Student: What is the target?

Tutor: A DUF3024 domain-containing protein from Gammaproteobacteria, possibly just one domain of it.

Student: The binder is a nanobody, and both chains are numbered sequentially.

Target: MTVSKLEEMSDRIELAHQRVQKDFQDINPVVGLSRKMRDIGYDVDVIMIDCHSTKRRIILLLHDDSPNTVRYQFAFLDKDPGDQYEDISHQELSEQMLYDWMVSYFSKTNL

Starting nanobody: QVQLQESGGGLVQAGGSLRLSCAASGNITLSLLAGWYRQAPGKEREFVAAIDTFGTIVYADSVKGRFTISRDNAKNTVYLQMNSLKPEDTAVYYCASFLLEYWGQGTQVTVSS

Predicted starting complex, target first:
Amino acid sequence: MTVSKLEEMSDRIELAHQRVQKDFQDINPVVGLSRKMRDIGYDVDVIMIDCHSTKRRIILLLHDDSPNTVRYQFAFLDKDPGDQYEDISHQELSEQMLYDWMVSYFSKTNL
Amino acid sequence: QVQLQESGGGLVQAGGSLRLSCAASGNITLSLLAGWYRQAPGKEREFVAAIDTFGTIVYADSVKGRFTISRDNAKNTVYLQMNSLKPEDTAVYYCASFLLEYWGQGTQVTVSS
């Protein structure tokens, strides 16, 4: 019955990813989940959406203590992320918004 | 060319103190999650301490109350203050950037009895 916040977000990302691949042949990001922070004692999941051709990365942080908020940053594969994360409601970060983010940030025309 | 540089290791008697520093440059900012690990000869690498971009700190149980991690964002530097050192703290200490999985060369800490 209950679907976790992580599972909900992962499903939205998968659907957005499928649409991006259908609409754009050159945008094929790789989605990964890191549990490394949990392994050392942090209560957070880290999702990374990586575009290797543009060397860009979208980072999402899902904190257990703030389950209705996602922290995110538009970052890069080849350097550490900055310290300025933005907040968005978990509910508001829809499949369509994720699609728009991937198209906008991973487009070579925006380099 | 070195983007992570540890310093501050050395030889110290049991009960003594050392302060390790990790300076980052180039593409490494130590901003999301910076941490310290250590590895003694013949043992697996062991987590010591970490600080994240939001200021949350985690310590390994073996060092709680004795070690303190801190960060100076203006200097892009993370510190590990090690007090009440024991011979079992003897190891090479590594600074690491978690998401890039970038590691320094390590600094030797030797605690004599």

Where is the site?

Tutor: It spans the target's helical K36, M37 and I40, strand residues including M48, L61, H63 and R71, and loops bearing Y42 and D78 through Y85. Every structure and binding effect here is computed, not measured. Replaced residues are the nanobody's; their partners are the target's.

Student: In CDR2, I51 grazes Y42, while F54 packs against L61, H63, R71 and Y85. Does I51N/F54V weaken or strengthen the grip?

Tutor: It greatly weakens the predicted grip, leaving no reliable pose. Valine may be too short to replace the ring, though I51N could contribute.

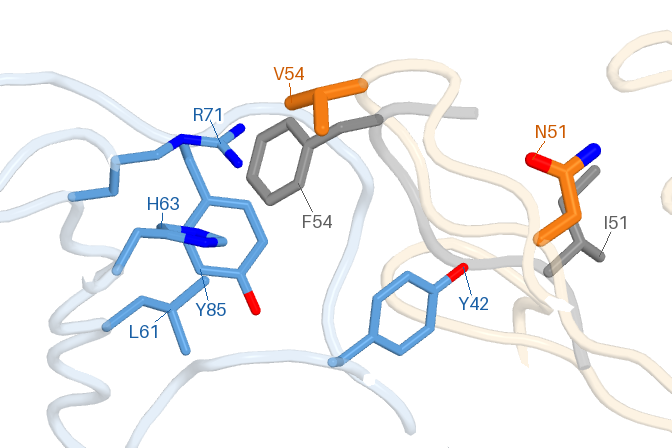
I51N/F54V near Y42, L61, H63, R71 and Y85, with old side chains gray, new ones orange and target residues blue. Here and below, any dashes link polar atoms that lie close in one sampled model; the description keeps to bonds found in a majority of the models.

Student: T29 hydrogen-bonds to D80 and P81; L32 touches P81 and Y85, L33 touches M37 and Y42, and L99 touches M48 and P81. After T29P/L32M/L33I/L99V, is binding more or less avid?

Tutor: Far less avid, the prediction suggests, with no dependable placement. Proline lacks threonine's hydrogen-bond donors, one possible cause among several.

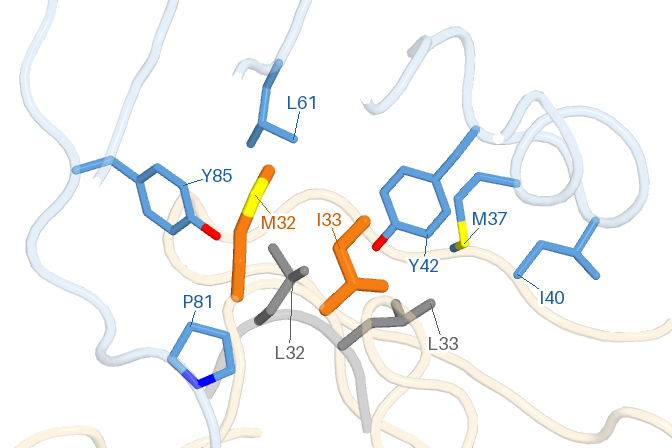
L32M/L33I near M37, Y42 and Y85.

Student: I28 only brushes D80, as I51 does Y42. Does I28N/I51W improve recognition?

Tutor: No, predicted recognition worsens sharply, and the pose is uncertain. Such faint contacts don't explain it; perhaps these isoleucines support the nanobody's loops.

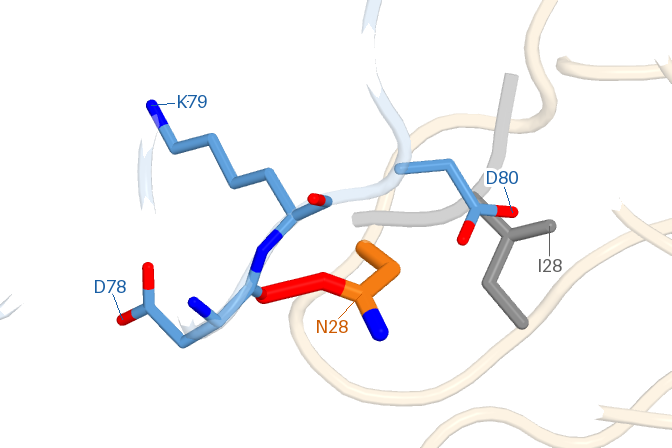
I28N beside D78, K79 and D80.

Student: S97 in CDR3 hydrogen-bonds to D80. With I28N/L33W/F54V/S97Y, which also alters the contacts with M37, Y42 and Y85, is the binder less sticky?

Tutor: Yes, much less sticky in the model, without a credible pose. Two bulky aromatics may crowd the interface, but I28N and F54V are suspects too.

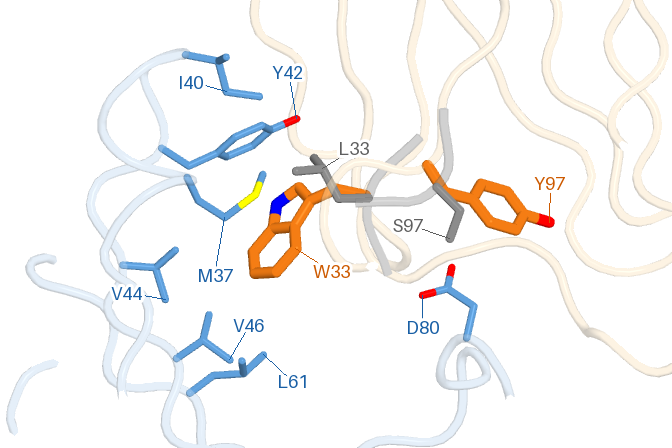
L33W/S97Y near M37, Y42 and D80.

Student: D52 rests on Y42 and hydrogen-bonds to it through its backbone. What follows from D52N/F54M, which also replaces the ring against Y85?

Tutor: Predicted binding becomes much weaker, and no pose is trustworthy. Flexible methionine may substitute poorly for a flat ring, or D52's charge may matter.

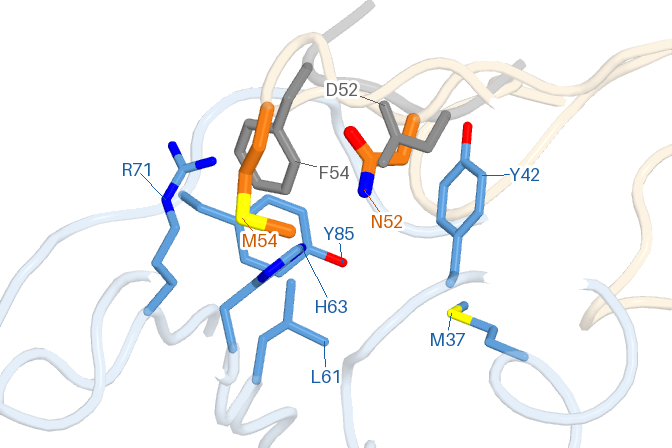
D52N/F54M near Y42, L61 and Y85.

Student: S31 hydrogen-bonds to P81's backbone and touches G82 and D83; T56 packs against and bonds to Y42. How does S31D/T56K affect the grip?

Tutor: It strengthens the predicted grip, making this mutant the current lead. K56 forms a salt bridge with D65, while D31 merely brushes P81. Binder L32 gains M37 and Y42, though N27 loses its hold on D78 through D80. The charge pair may help, but neither replacement is isolated.

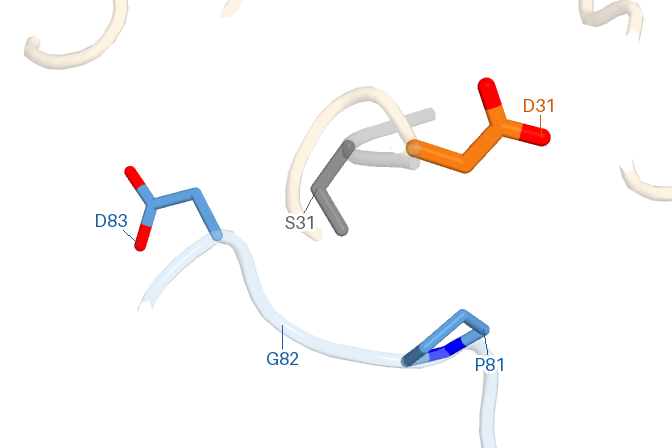
S31D beside P81, G82 and D83.

Student: E101 forms a salt bridge with K36, and D31 skims P81. Is binding more or less avid after D31G/E101S?

Tutor: More avid, by prediction, so both carry forward. G31 lightly touches P81 through D83, and S101 has no steady partner. Removing an acid near the target's D80 and D83 may ease repulsion.

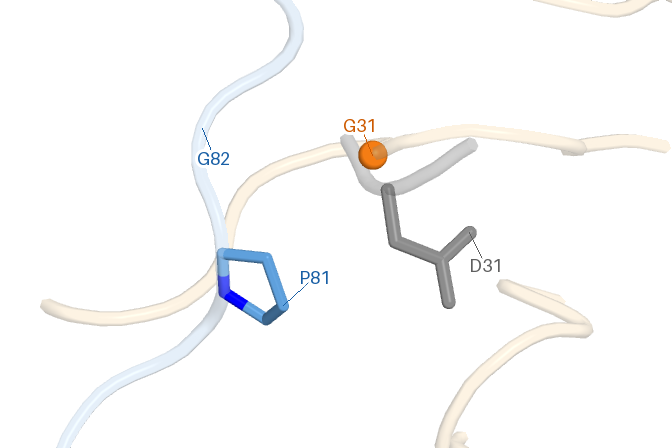
D31G beside P81 and G82.

Student: L100 rests on P81, and G31 lies lightly along that loop. Does G31S/L100G improve recognition?

Tutor: No, modelled recognition is far worse. S31 bonds to the backbones of P81 and G82, but G100 loses contact, and binder T53 loses its bond to D83. Glycine may cost CDR3 both packing and stiffness.

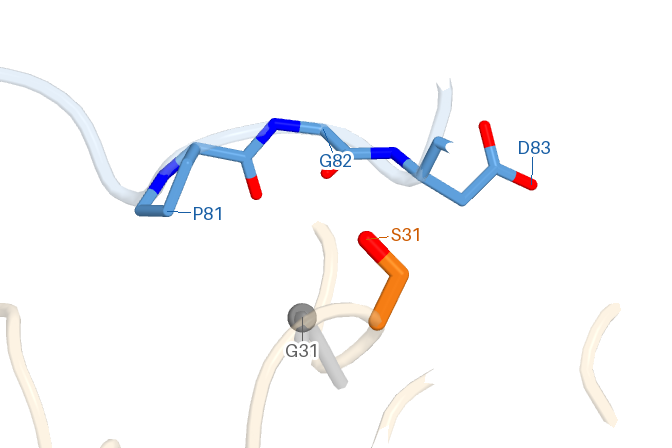
G31S beside P81, G82 and D83.

Student: N27 grazes D80, and F54 now lies against R71 and Y85. Is N27Y/F54V less sticky?

Tutor: Yes, far less, as computed. Neither new residue makes steady contact, supporting the idea that valine cannot reach across this patch.

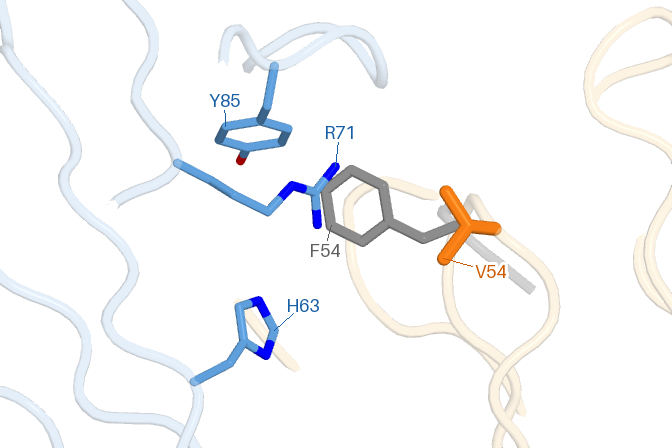
F54V near H63, R71 and Y85.

Student: V58 packs against G41 and Y42, and L100 against P81. What does V58N/L100W do?

Tutor: Predicted binding becomes much weaker. W100 adds M48 and R57, and N58 bonds to Y42, but binder L32 and D52 lose interactions with Y42. The larger ring may shift the fit.

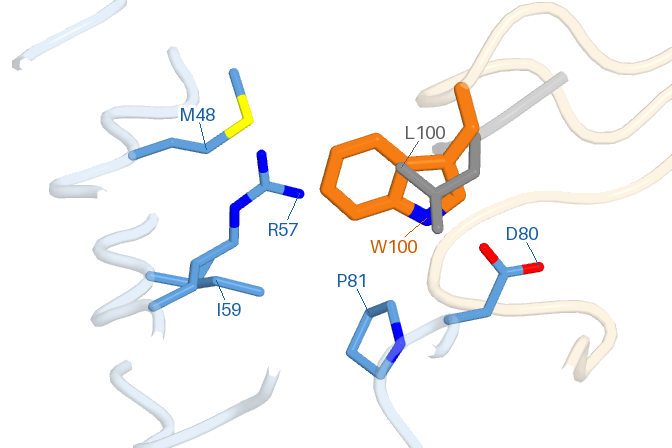
L100W near M48, R57 and P81.

Student: L32 nestles among M37, Y42, L61 and Y85; Y102 touches and hydrogen-bonds to D80. Does L32F/Y102G tighten or loosen the grip?

Tutor: It loosens the modelled grip considerably. F32 keeps the same neighbors, while G102 loses D80. That loss, or crowding by phenylalanine, could be responsible.

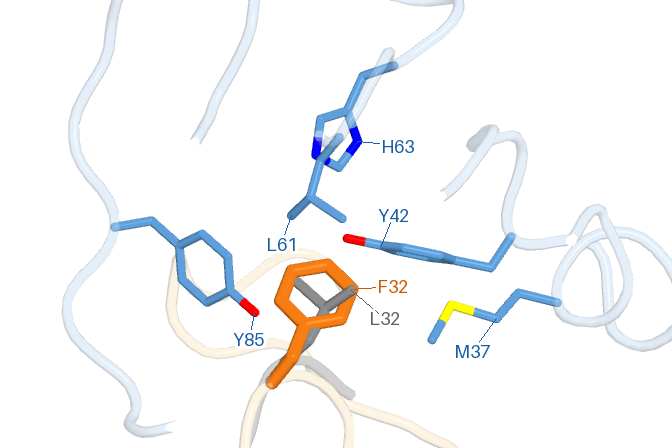
L32F among M37, Y42, L61 and Y85.

Student: T53 hydrogen-bonds to D83's backbone, and S101 lacks a partner. More or less avid after T53V/S101D?

Tutor: Much less avid, the model suggests, although D101 restores a salt bridge with K36. V53 packs against D83 and Y85 but has no hydroxyl, so the missing hydrogen bond may matter.

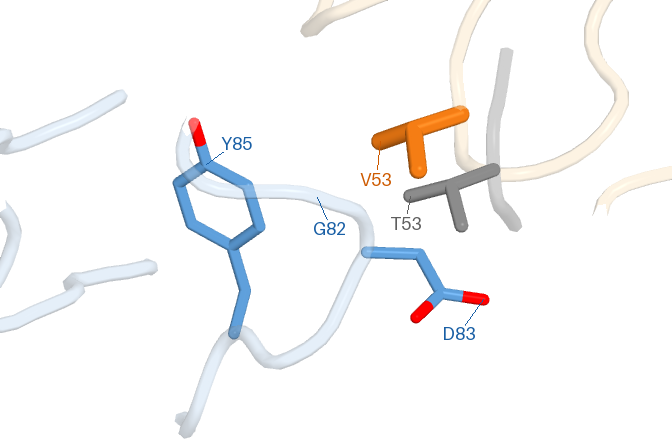
T53V beside G82, D83 and Y85.

Student: G31A/L32M/F54D/Y102F alters the contacts with P81, M37, R71 and D80, respectively. Does recognition improve?

Tutor: No, predicted recognition falls steeply, with no convincing pose. Aspartate probably suits F54's partly hydrophobic patch poorly, and F102 lacks tyrosine's hydroxyl.

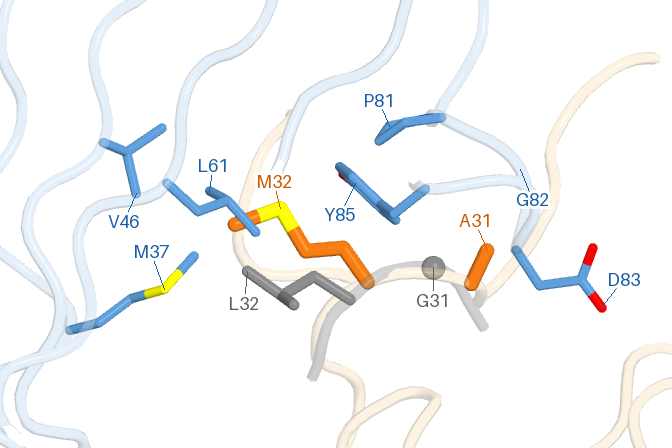
G31A/L32M near M37, P81 and Y85.

Student: I28 touches D80, G31 brushes P81, K56 pairs with D65, and S101 is free. Is I28T/G31S/K56T/S101D less sticky?

Tutor: Yes, much less in the prediction. T28 and S31 touch D80, T56 returns to Y42, and D101 hardly reaches K36. Losing the D65 salt bridge may contribute.

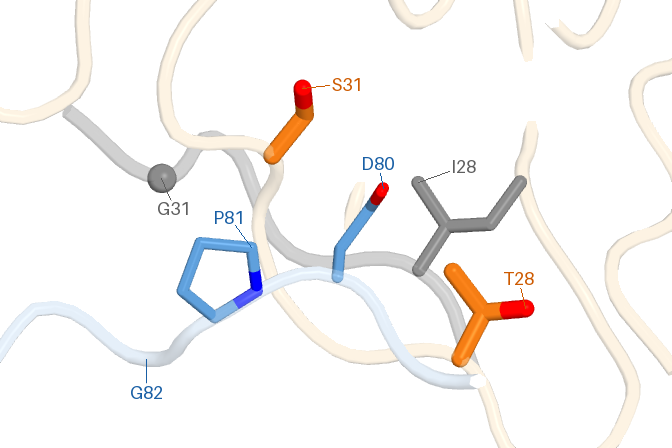
I28T/G31S beside D80, P81 and G82.

Student: F98 packs against M37 and I40, and L99 against V46 and M48; I57 and S97 have no steady partners. What is the effect of I57T/S97A/F98I/L99M?

Tutor: Predicted binding becomes stronger, and all four enter the current lead. I98 and M99 bond through their backbones to K36, which M99 also packs against. T57 grazes Y42, A97 stays free, and binder T29 and L32 gain bonds to D80. CDR3 seems to settle differently, though no single replacement earns the credit.

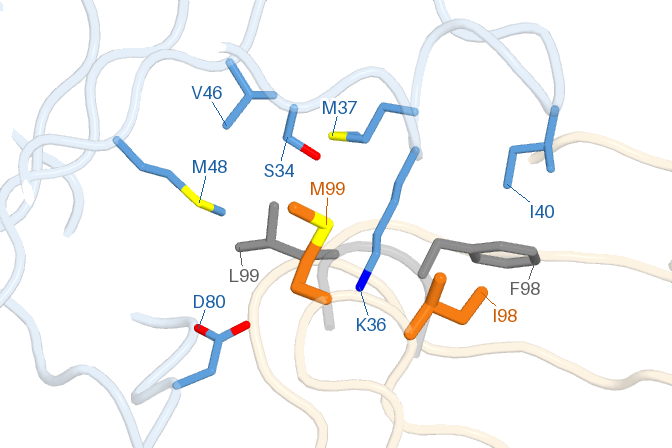
F98I/L99M near K36, M37, I40 and M48.

Student: I98 and M99 hold K36, Y102 bonds to D78's backbone, and F54 covers L61, H63, R71 and Y85. What happens to the grip with F54I/I98V/M99P/Y102N?

Tutor: The computed grip weakens greatly, and placement is unreliable. Proline may distort the backbone that meets K36, while F54's ring is also gone.

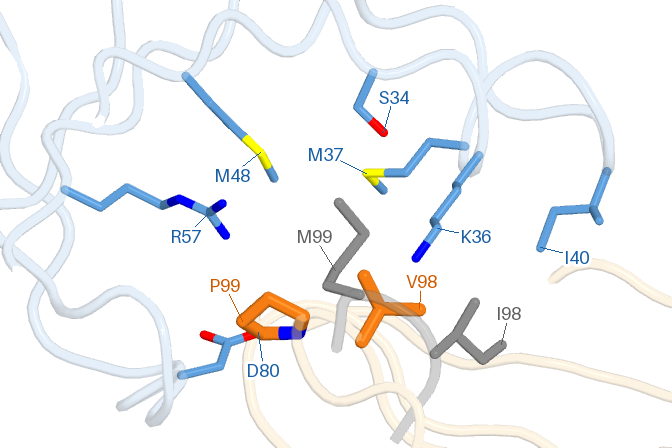
I98V/M99P near K36, M37 and I40, overlaid on the earlier design's pose.

Student: L32 packs against M37, L61 and Y85 and bonds to D80; A50's backbone bonds to Y42. More or less avid after L32G/A50I?

Tutor: Far less avid by prediction, with no settled pose. Glycine probably leaves a hydrophobic cavity, and isoleucine may crowd Y42.

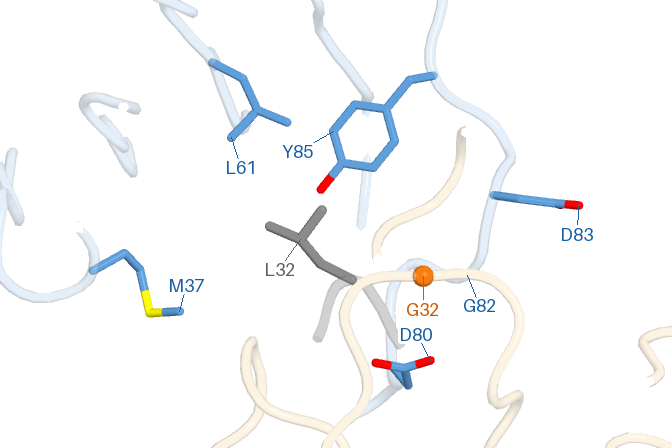
L32G near M37, L61 and Y85.

Student: G31 skims D80 through G82, A50 and T57 meet Y42, and F54 sits against Y85. Does G31K/A50L/F54Y/T57D improve recognition?

Tutor: No, predicted recognition drops heavily, and the pose is doubtful. Larger side chains at 31 and 50 may not fit, so tyrosine can't be judged alone.

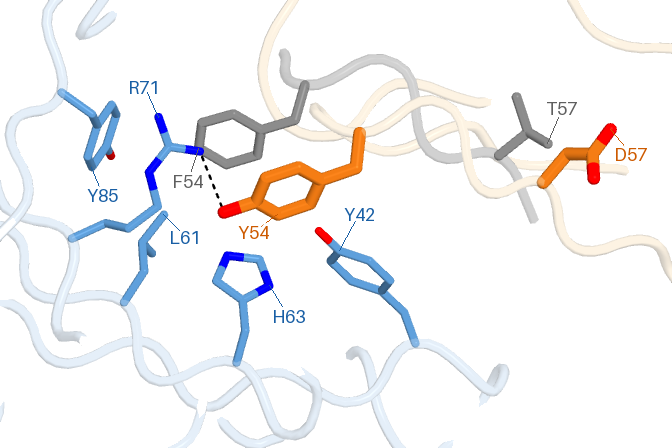
F54Y/T57D near Y42, R71 and Y85.

Student: D52 holds Y42, T53 bonds to G82 and touches Y85 alongside F54, and S101 now bonds to K36. Is D52F/T53S/F54I/S101W less sticky?

Tutor: Yes, far less in the model, with no secure pose. New bulk at 52 and 101 may obstruct, while 53 and 54 lose packing surface.

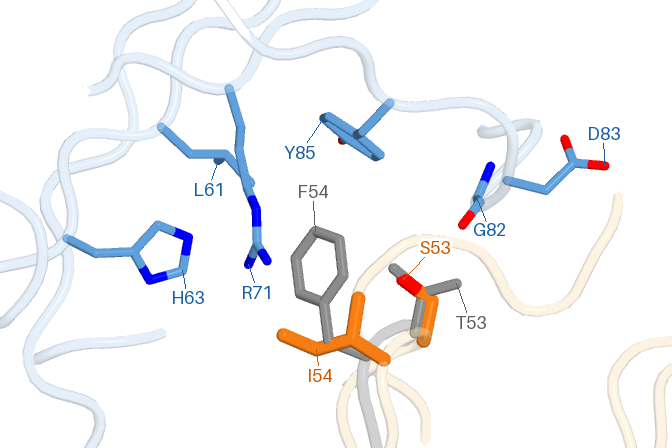
T53S/F54I near R71, G82 and Y85, overlaid on the earlier design's pose.

Student: Which design is best overall?

Tutor: The one carrying S31G/T56K/I57T/S97A/F98I/L99M/E101S relative to the start. Its predicted binding is far better, with a confidently modelled interface.

Sequence: QVQLQESGGGLVQAGGSLRLSCAASGNITLGLLAGWYRQAPGKEREFVAAIDTFGKTVYADSVKGRFTISRDNAKNTVYLQMNSLKPEDTAVYYCAAIMLSYWGQGTQVTVSS

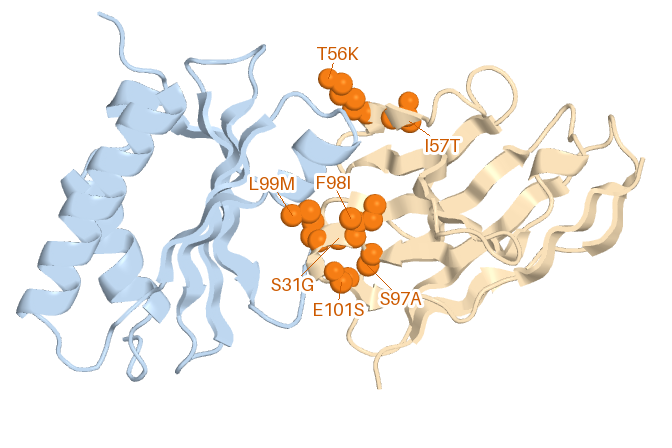
The final complex, target pale blue and nanobody pale orange, with side chains differing from the start as orange spheres.

Student: What does this target want from a binder?

Tutor: The predictions favor a hydrophobic center: binder L32 and L33 against target M37, and F54 across L61, H63, R71 and Y85. Binder A50, D52, K56 and V58 surround target Y42.

Along the target's D78 to G82 stretch, they favor hydrogen bonds from T29, T53 and Y102, packing from L100, and a tiny residue at 31. Target K36 is met by the backbones of I98 and M99 and by S101, with no acid required.

They disfavor replacing F54 or L32, enlarging A50, adding tryptophans, and putting proline at 29 or 99. Since replacements always come in groups, each preference remains an inference.